# Reading a nanobody interface on a GNAT acetyltransferase

## The surface under the binder

The nanobody covered a largely greasy surface with charges around it. On the target, helix residues L20, F24 and F42 joined V29 and L33 from a neighboring loop to form one hydrophobic area, with R41 beside it. A second area held I113, V256 and I257. Charged residues lay close to both: D26 and R86 near the first, R114, E115 and E254 near the second.

The target was a GNAT family N-acetyltransferase from Gammaproteobacteria, and the sequence shown may be one domain of it. Enzymes of this family transfer an acetyl group from acetyl-CoA to an acceptor molecule.

Target sequence: MPFTAVPAYALSITELTDILGRCFQDYFVPFTLTPEHFAARFIAEGLSFADSCVWFADNEPVAIALITRRGNRARLAAFAIQPGWRGKGLTKPMLSALFAGLTEVTSLSLEVIRENRPAIALYQSLGFCVARELCGYQGKLVEPRTELADDSLDGLLCAVYRGPAENTPWQLDPLCFPSLPCRVVKDGEHAWGVIATLTATPQLRYLFVDPAHRRQGLARKLLQKINAQYPGIGTPVAVPSAFSSLFEGAGFKEMVIAQYEMVRTP

The binder was a nanobody, a single antibody domain that reaches its target mainly through three loops, CDR1, CDR2 and CDR3. Its residues are numbered sequentially along the chain shown, not by an antibody scheme.

Starting nanobody: QVQLQESGGGLVQAGGSLRLSCAASGTTRNIVAMGWYRQAPGKERELVAGITKGGRTKYADSVKSRFTISRDNAKNTVYLQMNSLKPEDTAVYYCAAYTFLFELLEYWGQGTQVTVSS

In silico complex, binder last:
């Protein structure tokens, strides 16, 4: 089947948003994502317009792949093929060719809902391995109280980058925050949180405690204060499961779904 | 857009059983999990049971071994079988459904009352 792969830089944000929605929808009800939400989200995640593409059959979009990039690390942020083209063995060749074209990439990651066995099998066949489980956490619906001071993003980033690098999941990495609509909150001198405000529903994206002040309950106290200020606040389904005791100890409840983070070394 | 319709609530004596149903309509293809929450008067809403599209389940400790969540994929319907009911199980039970694409979205039913008399 003759497909033409067109780089994302040849298409507008509006066109990319429409194609993404069409590739993810079933034929009964369309998926809708605004161009504003697309831009804000994927720019913050490091969307590469050169590495991302759309496949066309004649003038009709067939599939889309969105690649985000941070130096020699890359992430498959989205892949979808239109419903009418599914089940024809096209996905593996498309992704294989895409990945072969990534220059100077030393690590490629993605997230997949744990129960999506066909996608997991596909990614394993493309050389991905499960690296860790990612969970989501939801705070309590409580009477709101404001107990946290605001801080600058620069203040948070200075504190984070004075310490050692941590293996933070892509969506929670501080490299997102300069381009992400977000708010930085601080409790005392040594604990910070980042609240994404991309949509009307705030999300908790990050917690940081100065390394020298860890294991003193500061992260748990910060979580409790964030929940008081943002009743019912949730995280993305992107938090390593290793943090379950911290979140549950602060009164958050684990969400029903989980994801795998999968990684491939080209 | 997902719409949820609960049914099966009512009054039951302690030790009895009820089966709640929740039917999903609308954009149901993207539903990755469904579940049941409850809220008793003066208490916080809490997860009772959840089930993923793949069949993985989660239960609150207080209902473990007494309640069973299941789903009928063909009907986009989730069920909560509640056995050995106690007065403490009295609450409004809410169905929830979750879709996931680039973010988790949650949808709620209107709730159904369960009353367990002593």
């Amino acid at each position: 089947m003759p497909f033409t792969a067109v780089p994302a830089y040849a298409l507008s944000i509006t066109e990319l948003t429409d194609i993404l929605g069409r590739c993810f929808q079933d034929y009964f009800v369309p998926f809708t994502l605004t161009p504003e939400h697309f831009a804000a989200r994927f720019i913050a995640e490091g969307l590469s317009f050169a590495d991302s593409c759309v496949w066309f059959a004649d003038n009709e979009p067939v599939a889309i792949a969105l690649i985000t990039r941070r130096g020699n690390r890359a992430r498959l942020a989205a892949f979808a093929i239109q419903p009418g083209w599914r089940g024809k063995g096209l996905t593996k060749p498309m992704l294989s060719a895409l990945f072969a074209g990534l220059t100077e990439v030393t690590s490629l990651s993605l997230e997949v809902i744990r129960e999506n066995r066909p996608a997991i099998a596909l990614y394993q066949s493309l050389g991905f391995c499960v690296a860790r489980e990612l969970c989501g956490y939801q705070g309590k619906l409580v009477e709101p109280r404001t107990e946290l001071a605001d801080d600058s993003l620069d203040g948070l980033l200075c504190a984070v980058y004075r310490g050692p690098a941590e293996n933070t999941p892509w969506q929670l990495d501080p490299l997102c925050f300069p381009s992400l609509p977000c708010r930085v909150v601080k409790d005392g001198e040594h604990a910070w949180g980042v609240i994404a405000t991309l949509t009307a529903t705030p999300q908790l994206r990050y917690l940081f405690v100065d390394p020298a002040h860890r294991r003193q309950g500061l992260a748990r106290k910060l979580l409790q204060k964030i929940n008081a200020q943002y009743p019912g606040i949730g995280t993305p389904v992107a938090v390593p499961s290793a943090f379950s005791s911290l979140f549950e100890g602060a009164g958050f409840k684990e969400m029903v779904i989980a994801q795998y983070e999968m990684v491939r070394t080209p | 857009q997902v719409q949820l319709q609960e049914s099966g609530g009512g009054l039951v004596q302690a030790g009895g059983s009820l089966r709640l149903s929740c039917a999903a309509s609308g954009t149901t293809r993207n539903i990755v999990a469904m579940g049941w929450y409850r809220q008793a008067p003066g208490k916080e809403r809490e997860l009772v049971a959840g089930i993923t599209k793949g069949g993985r389940t989660k239960y609150a400790d207080s209902v473990k071994s007494r309640f069973t969540i299941s789903r009928d994929n063909a009907k986009n319907t989730v069920y909560l079988q509640m056995n050995s009911l106690k007065p403490e199980d009295t609450a409004v039970y809410y169905c929830a459904a979750y879709t996931f694409l680039f973010e988790l979205l949650e949808y709620w039913g209107q709730g159904t009352q369960v009353t367990v008399s002593s």

Whether each substitution helped or hurt binding was judged by computer, as were all the structures, and no experiment has tested either. Each mutant was compared with the working design, the best one found up to that point.

## Two loops and the CDR3 phenylalanines

The first mutant combined N30M in CDR1 with T52E and G54K in CDR2. In the starting design, N30 only grazed the target's F24, and G54 did the same at E115. T52 was busier, with a hydrogen bond to E115 and contacts with E115, V256 and I257. Together the three substitutions were predicted to weaken binding strongly, so the starting design remained the working design. The model could not place this mutant reliably, which leaves no new contacts to read. One likely contributor was T52E, which would set a negative charge beside the target's own E115.

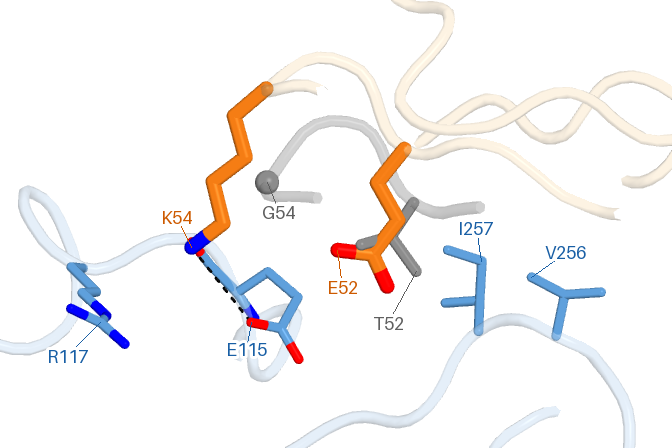
Close-up of T52E and G54K, with the old side chains in gray, the new ones in orange and the target's E115, R117, V256 and I257 in blue. Only one of the repeated predictions is pictured each time, with dashes for its possible hydrogen bonds; the discussion ignores those that don't recur across predictions.

The next mutant changed three neighbors in CDR3: F100Y, F102T and E103D. F100 lay against the target's I113, V237 and Q259. F102 reached L20, F24, L33, R41, F42 and A78, and its backbone hydrogen-bonded to R41. E103 made only slight contact with R41 and T199. This combination, too, was predicted to weaken binding by a large margin, and it was set aside. No dependable pose came out of the model. Threonine is smaller and more polar than phenylalanine, so F102T probably filled the greasy area less well, though the three effects cannot be separated.

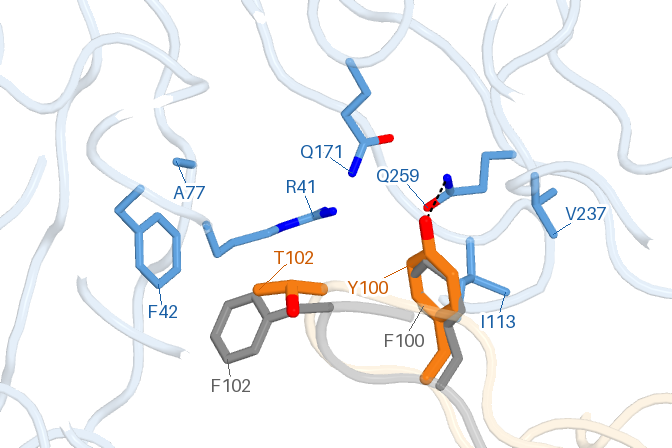
Close-up of F102T and F100Y, with the target's R41, F42, A77, I113, Q171, V237 and Q259.

Another mutant carried G26R and R29L in CDR1 and R56L in CDR2. G26 had no lasting contact with the target. R29 rested on D26, although it also sat near the like-charged R86. R56 formed a salt bridge with E115 while lying against R114, another like charge. The prediction was a large loss of binding, and the working design stayed unchanged. With no trustworthy placement, the contacts cannot say which substitution mattered most. A plausible reason is that leucine at 29 and 56 removed positive charges that had faced D26 and E115.

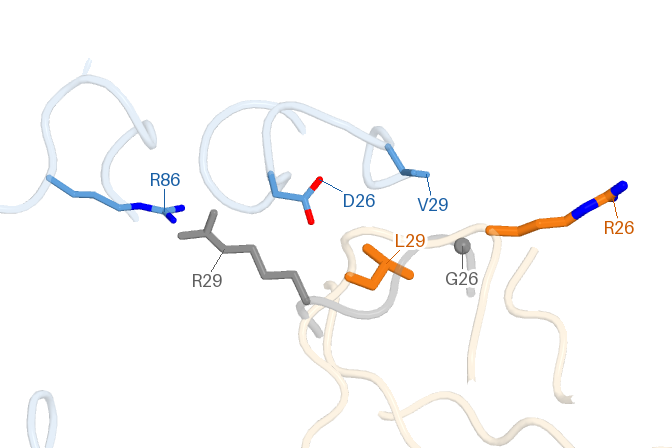
Close-up of R29L and G26R, with the mutant laid onto the earlier design's pose and the target's D26, V29 and R86 shown.

A single substitution, T52S, came next. T52 still had its hydrogen bond to the target's E115 and its contacts with E115, V256 and I257. Serine keeps the hydroxyl group but lacks threonine's methyl group. Even so, this small change was predicted to weaken binding strongly, and T52 was kept. The mutant's pose was too uncertain to interpret. The missing methyl group may have mattered beside V256 and I257, but that is an inference from size and polarity alone.

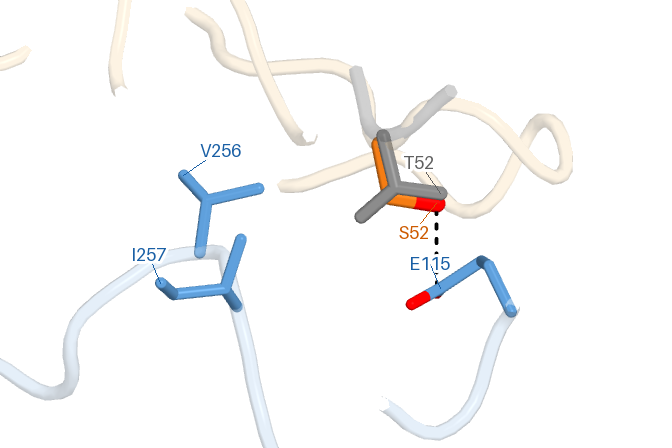
Close-up of T52S, with the target's E115, V256 and I257.

The following mutant joined R56W in CDR2 to F100I and F102W in CDR3. R56 still paired with the target's E115, F100 still touched I113, V237 and Q259, and F102 still covered the greasy area around F24 and F42. The set was predicted to weaken binding, again by a lot, and was not carried forward. Here as well the model settled on no reliable arrangement. Tryptophan at 56 gave up the positive charge opposite E115, which may have contributed, but the substitutions were never separated.

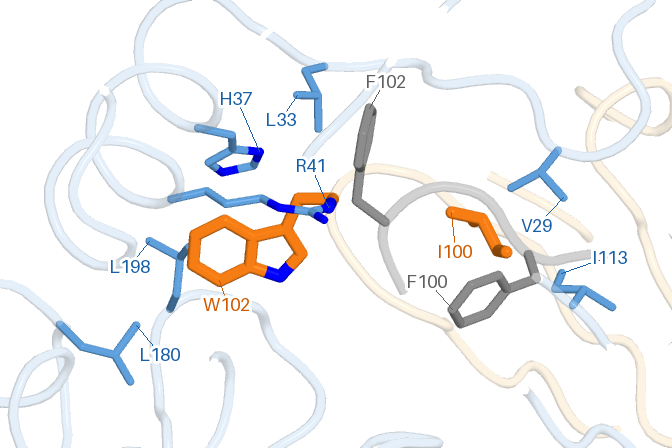
Close-up of F102W and F100I, with the target's V29, L33, H37, R41, I113, L180 and L198.

## Along CDR3

Farther along CDR3, the next mutant carried L105Y alone. L105 had made no lasting contact with the target. The substitution was predicted to strengthen binding, so Y105 entered the working design. The new tyrosine lay against the target's T32, and the binder's E103 now rested on R41. Tyrosine's larger side chain probably let this position reach a surface that leucine had missed.

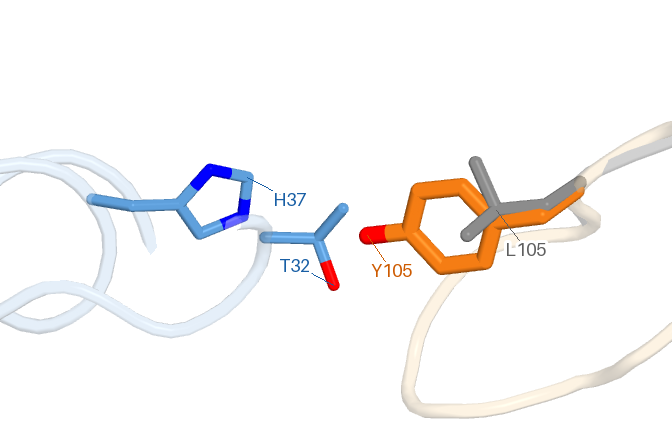
Close-up of L105Y, with the target's T32 and H37.

L101A was then tried by itself in this updated design. L101 had been nestled against the target's F24. Trimming it to alanine was predicted to weaken binding, and L101 stayed. A101 only brushed Y27, while the binder's R29 gained a salt bridge with D26 and contact with Y27. The likeliest cost was the loss of leucine's hydrophobic bulk beside F24, which the gains at R29 did not seem to repay.

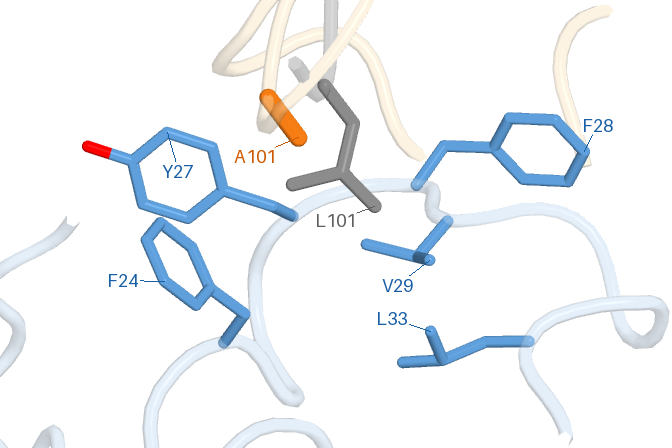
Close-up of L101A, with the target's F24, Y27, F28, V29 and L33.

The next mutant was E103I. In the working design, E103 rested on the target's R41 and formed a salt bridge with it. Replacing this acid with isoleucine was predicted to weaken binding severely, and E103 was retained. The model offered no firm pose. Isoleucine has no charge, so it could not have kept the pairing with R41, which is the simplest explanation.

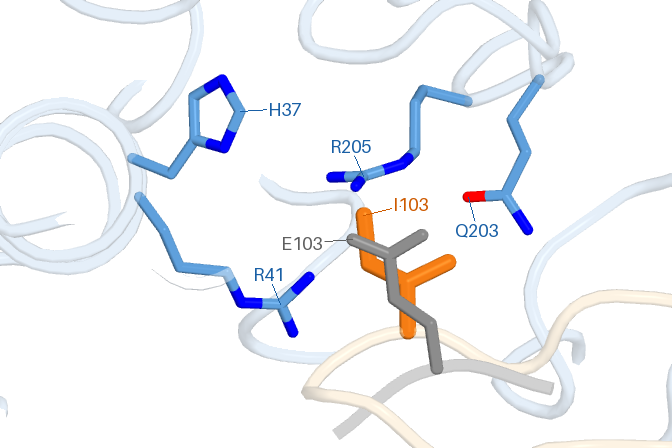
Close-up of E103I, with the target's H37, R41, Q203 and R205.

## The tip of CDR1 and its neighbors

Attention returned to CDR1 with N30F. N30 had made only light contact with the target's D26 and V29. The phenylalanine was predicted to weaken binding, and N30 remained. F30 did gain a contact with F24, and the binder's R29 came close to the like-charged R86. These contacts do not clearly account for the loss; an added aromatic contact was simply not enough.

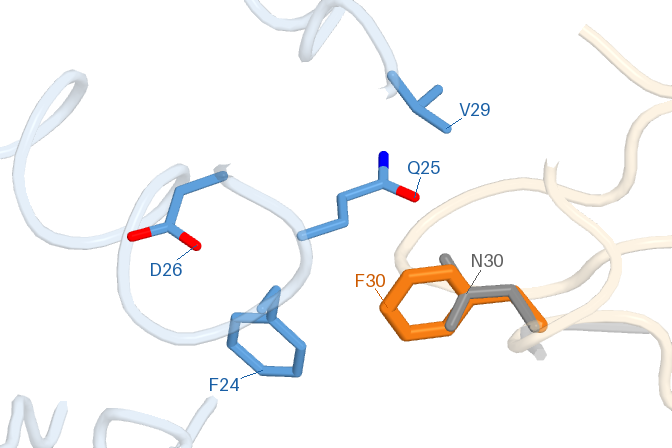
Close-up of N30F, with the target's F24, Q25, D26 and V29.

V32L tested a modest increase in size nearby. V32 had sat against the target's I257. The predicted binding was about the same, so V32 was kept. L32 touched both I113 and I257, and the binder's V2, T27 and R29 picked up contacts with F28, D26 and Y27 respectively, while E44 lost its contact with K140. Valine and leucine are both hydrophobic and close in size, which fits the small effect.

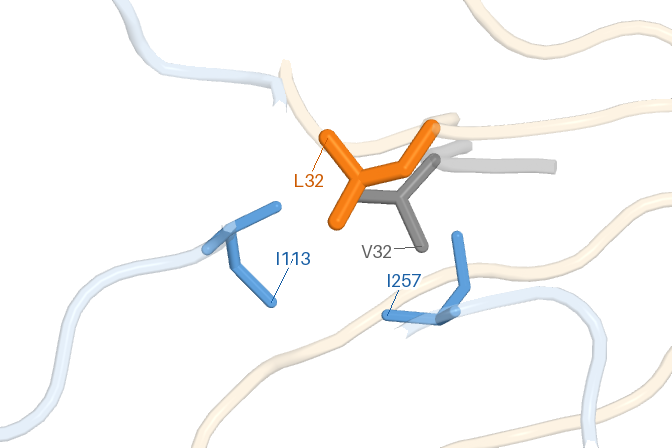
Close-up of V32L, with the target's I113 and I257.

The mutant that followed combined N30G in CDR1 with T99V and L101A in CDR3. N30 lightly touched the target's D26 and V29, T99 had no lasting contact, and L101 lay against F24. Together these substitutions were predicted to strengthen binding, and all three joined the working design. G30 now brushed Y27, V99 met F28, and A101 touched F24, Y27 and F31. The binder's R29 gained a salt bridge with D26, contact with Y27 and a backbone-to-backbone hydrogen bond with F28. Some contacts were lost: F100 left V237 and Q259, and F102 left A78. Valine is more hydrophobic than threonine, which suits F28, but the benefit belongs to the trio. L101A had been unfavorable alone, so its effect appears to depend on its partners.

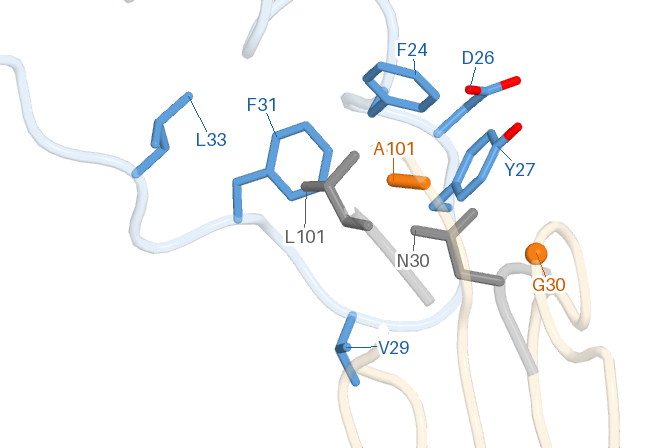
Close-up of L101A and N30G, with the target's F24, D26, Y27, V29, F31 and L33.

## CDR2 and the base of CDR3

The next mutant brought together A33F in CDR1 with I51W and R56M in CDR2. A33 touched the target's I257, and I51 barely reached V256. R56 paired with E115, lay near R114 and hydrogen-bonded to the backbone of V256. The combination was predicted to weaken binding, so none of it was kept. F33 contacted V256 and I257, W51 found no lasting partner, and M56 only skimmed E115 and R117. Elsewhere, the binder's E44, T52 and K58 lost contacts with L141, V256 and E254, outweighing a few gains in CDR3. Methionine's lack of charge probably cost the pairing with E115, though the set hides each share.

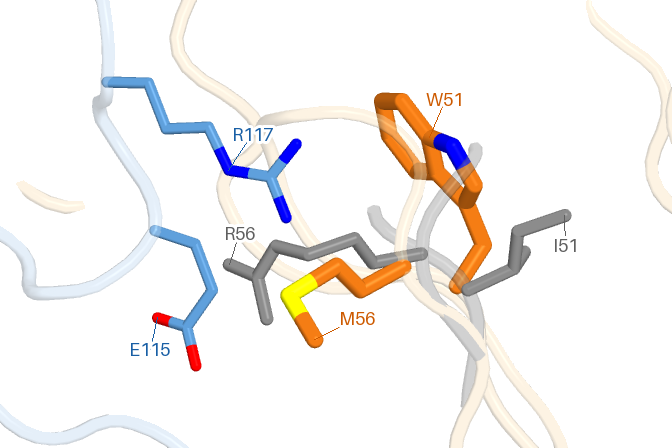
Close-up of R56M and I51W, with the old binder laid onto the new pose and the target's E115 and R117 shown.

G54H, Y98I and E103T formed another combined mutant. G54 just met the target's E115, and Y98 rested on I257. E103 now hydrogen-bonded to H37, lay against it and kept its salt bridge with R41. The predicted result was a large loss of binding, and the working design stood. Its pose could not be modeled with confidence. Threonine carries no negative charge to pair with R41, a likely part of the problem, but the other two substitutions may have shared in it.

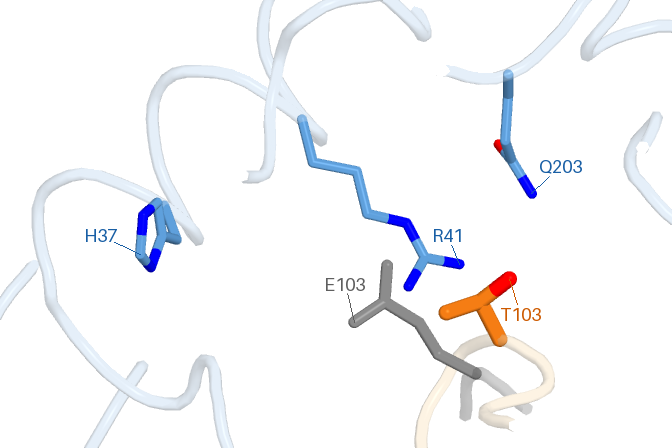
Close-up of E103T, with the target's H37, R41 and Q203.

T52I returned to the center of CDR2. T52 still hydrogen-bonded to the target's E115 and touched E115 and V256. Isoleucine was predicted to weaken binding strongly, and T52 was kept. This time there was a pose to examine: I52 still lay against E115, but without the hydrogen bond. The binder's R56 also lost its contact with R114 and its hydrogen bond to the backbone of V256, and E44 left L141. New CDR3 contacts with V256, A78 and M255 did not compensate. Isoleucine has no hydroxyl group, so it could not replace threonine's polar role.

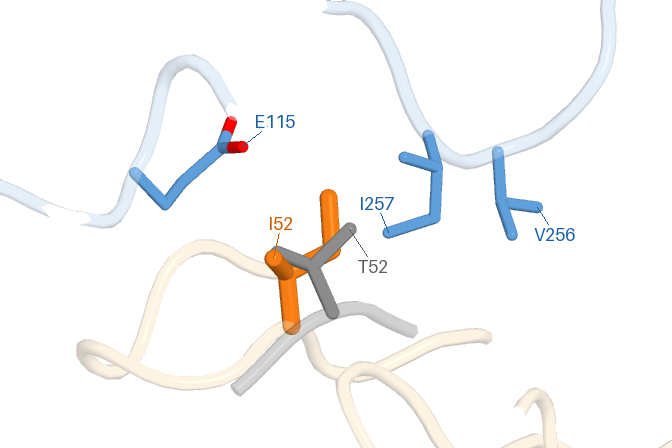
Close-up of T52I, with the target's E115, V256 and I257.

A97I probed the base of CDR3, where A97 had only a glancing contact with the target's F28. Predicted binding was essentially unchanged, and alanine was kept. I97 made no lasting contact of its own. The binder's T27 gained Y27, while Y98 and L104 lost I257 and F102 lost F31. Why those losses cost so little is not clear from the contacts.

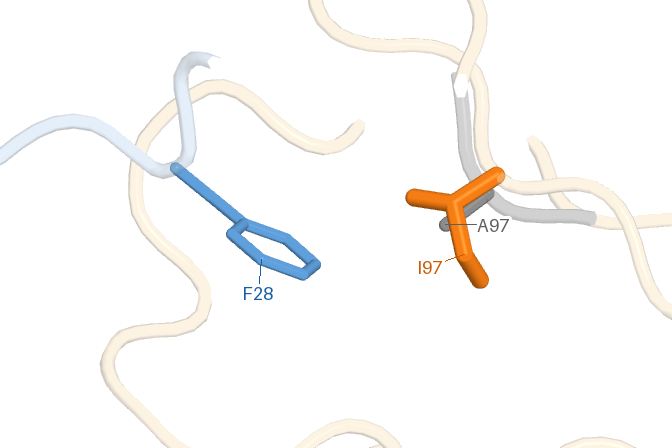
Close-up of A97I, with the target's F28.

The best design overall therefore carried L105Y, N30G, T99V and L101A. It was predicted to bind far more strongly than the starting nanobody, with moderate confidence in its modeled interface.

Final nanobody: QVQLQESGGGLVQAGGSLRLSCAASGTTRGIVAMGWYRQAPGKERELVAGITKGGRTKYADSVKSRFTISRDNAKNTVYLQMNSLKPEDTAVYYCAAYVFAFELYEYWGQGTQVTVSS

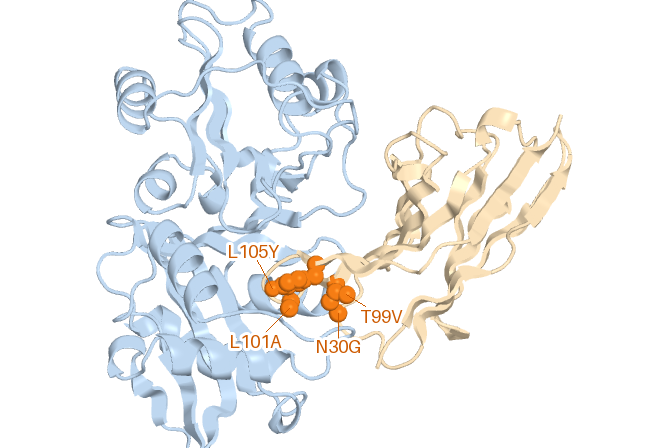
The whole final complex, with the target in pale blue, the binder in pale orange and the side chains that differ from the start as orange spheres.

## What this target wants from a binder

The predictions favor threonine at position 52, facing the target's E115 and V256. Serine and isoleucine each failed alone, which suggests that both the hydroxyl and the methyl group matter. They also favor glutamate at 103, where its negative charge can pair with R41. Isoleucine alone was strongly unfavorable there; aspartate and threonine were tried only in combinations.

At position 56, arginine suits E115 despite the nearby R114. Leucine, tryptophan and methionine all appeared in weaker mutants, but never alone. Phenylalanine at 100 and 102 suits the hydrophobic surface, with the same caution about combined changes.

Tyrosine at 105 has the clearest support as an improvement, since it was tested alone. Glycine at 30, valine at 99 and alanine at 101 are favored as a set, and alanine at 101 should not be assumed to help without the others. Positions 32 and 97 tolerated a larger hydrophobic residue without gain.

The main things to avoid are losing the charges that face R41 and E115, altering T52, and adding bulk simply because it creates a contact. N30F reached F24 and was still predicted to bind less well.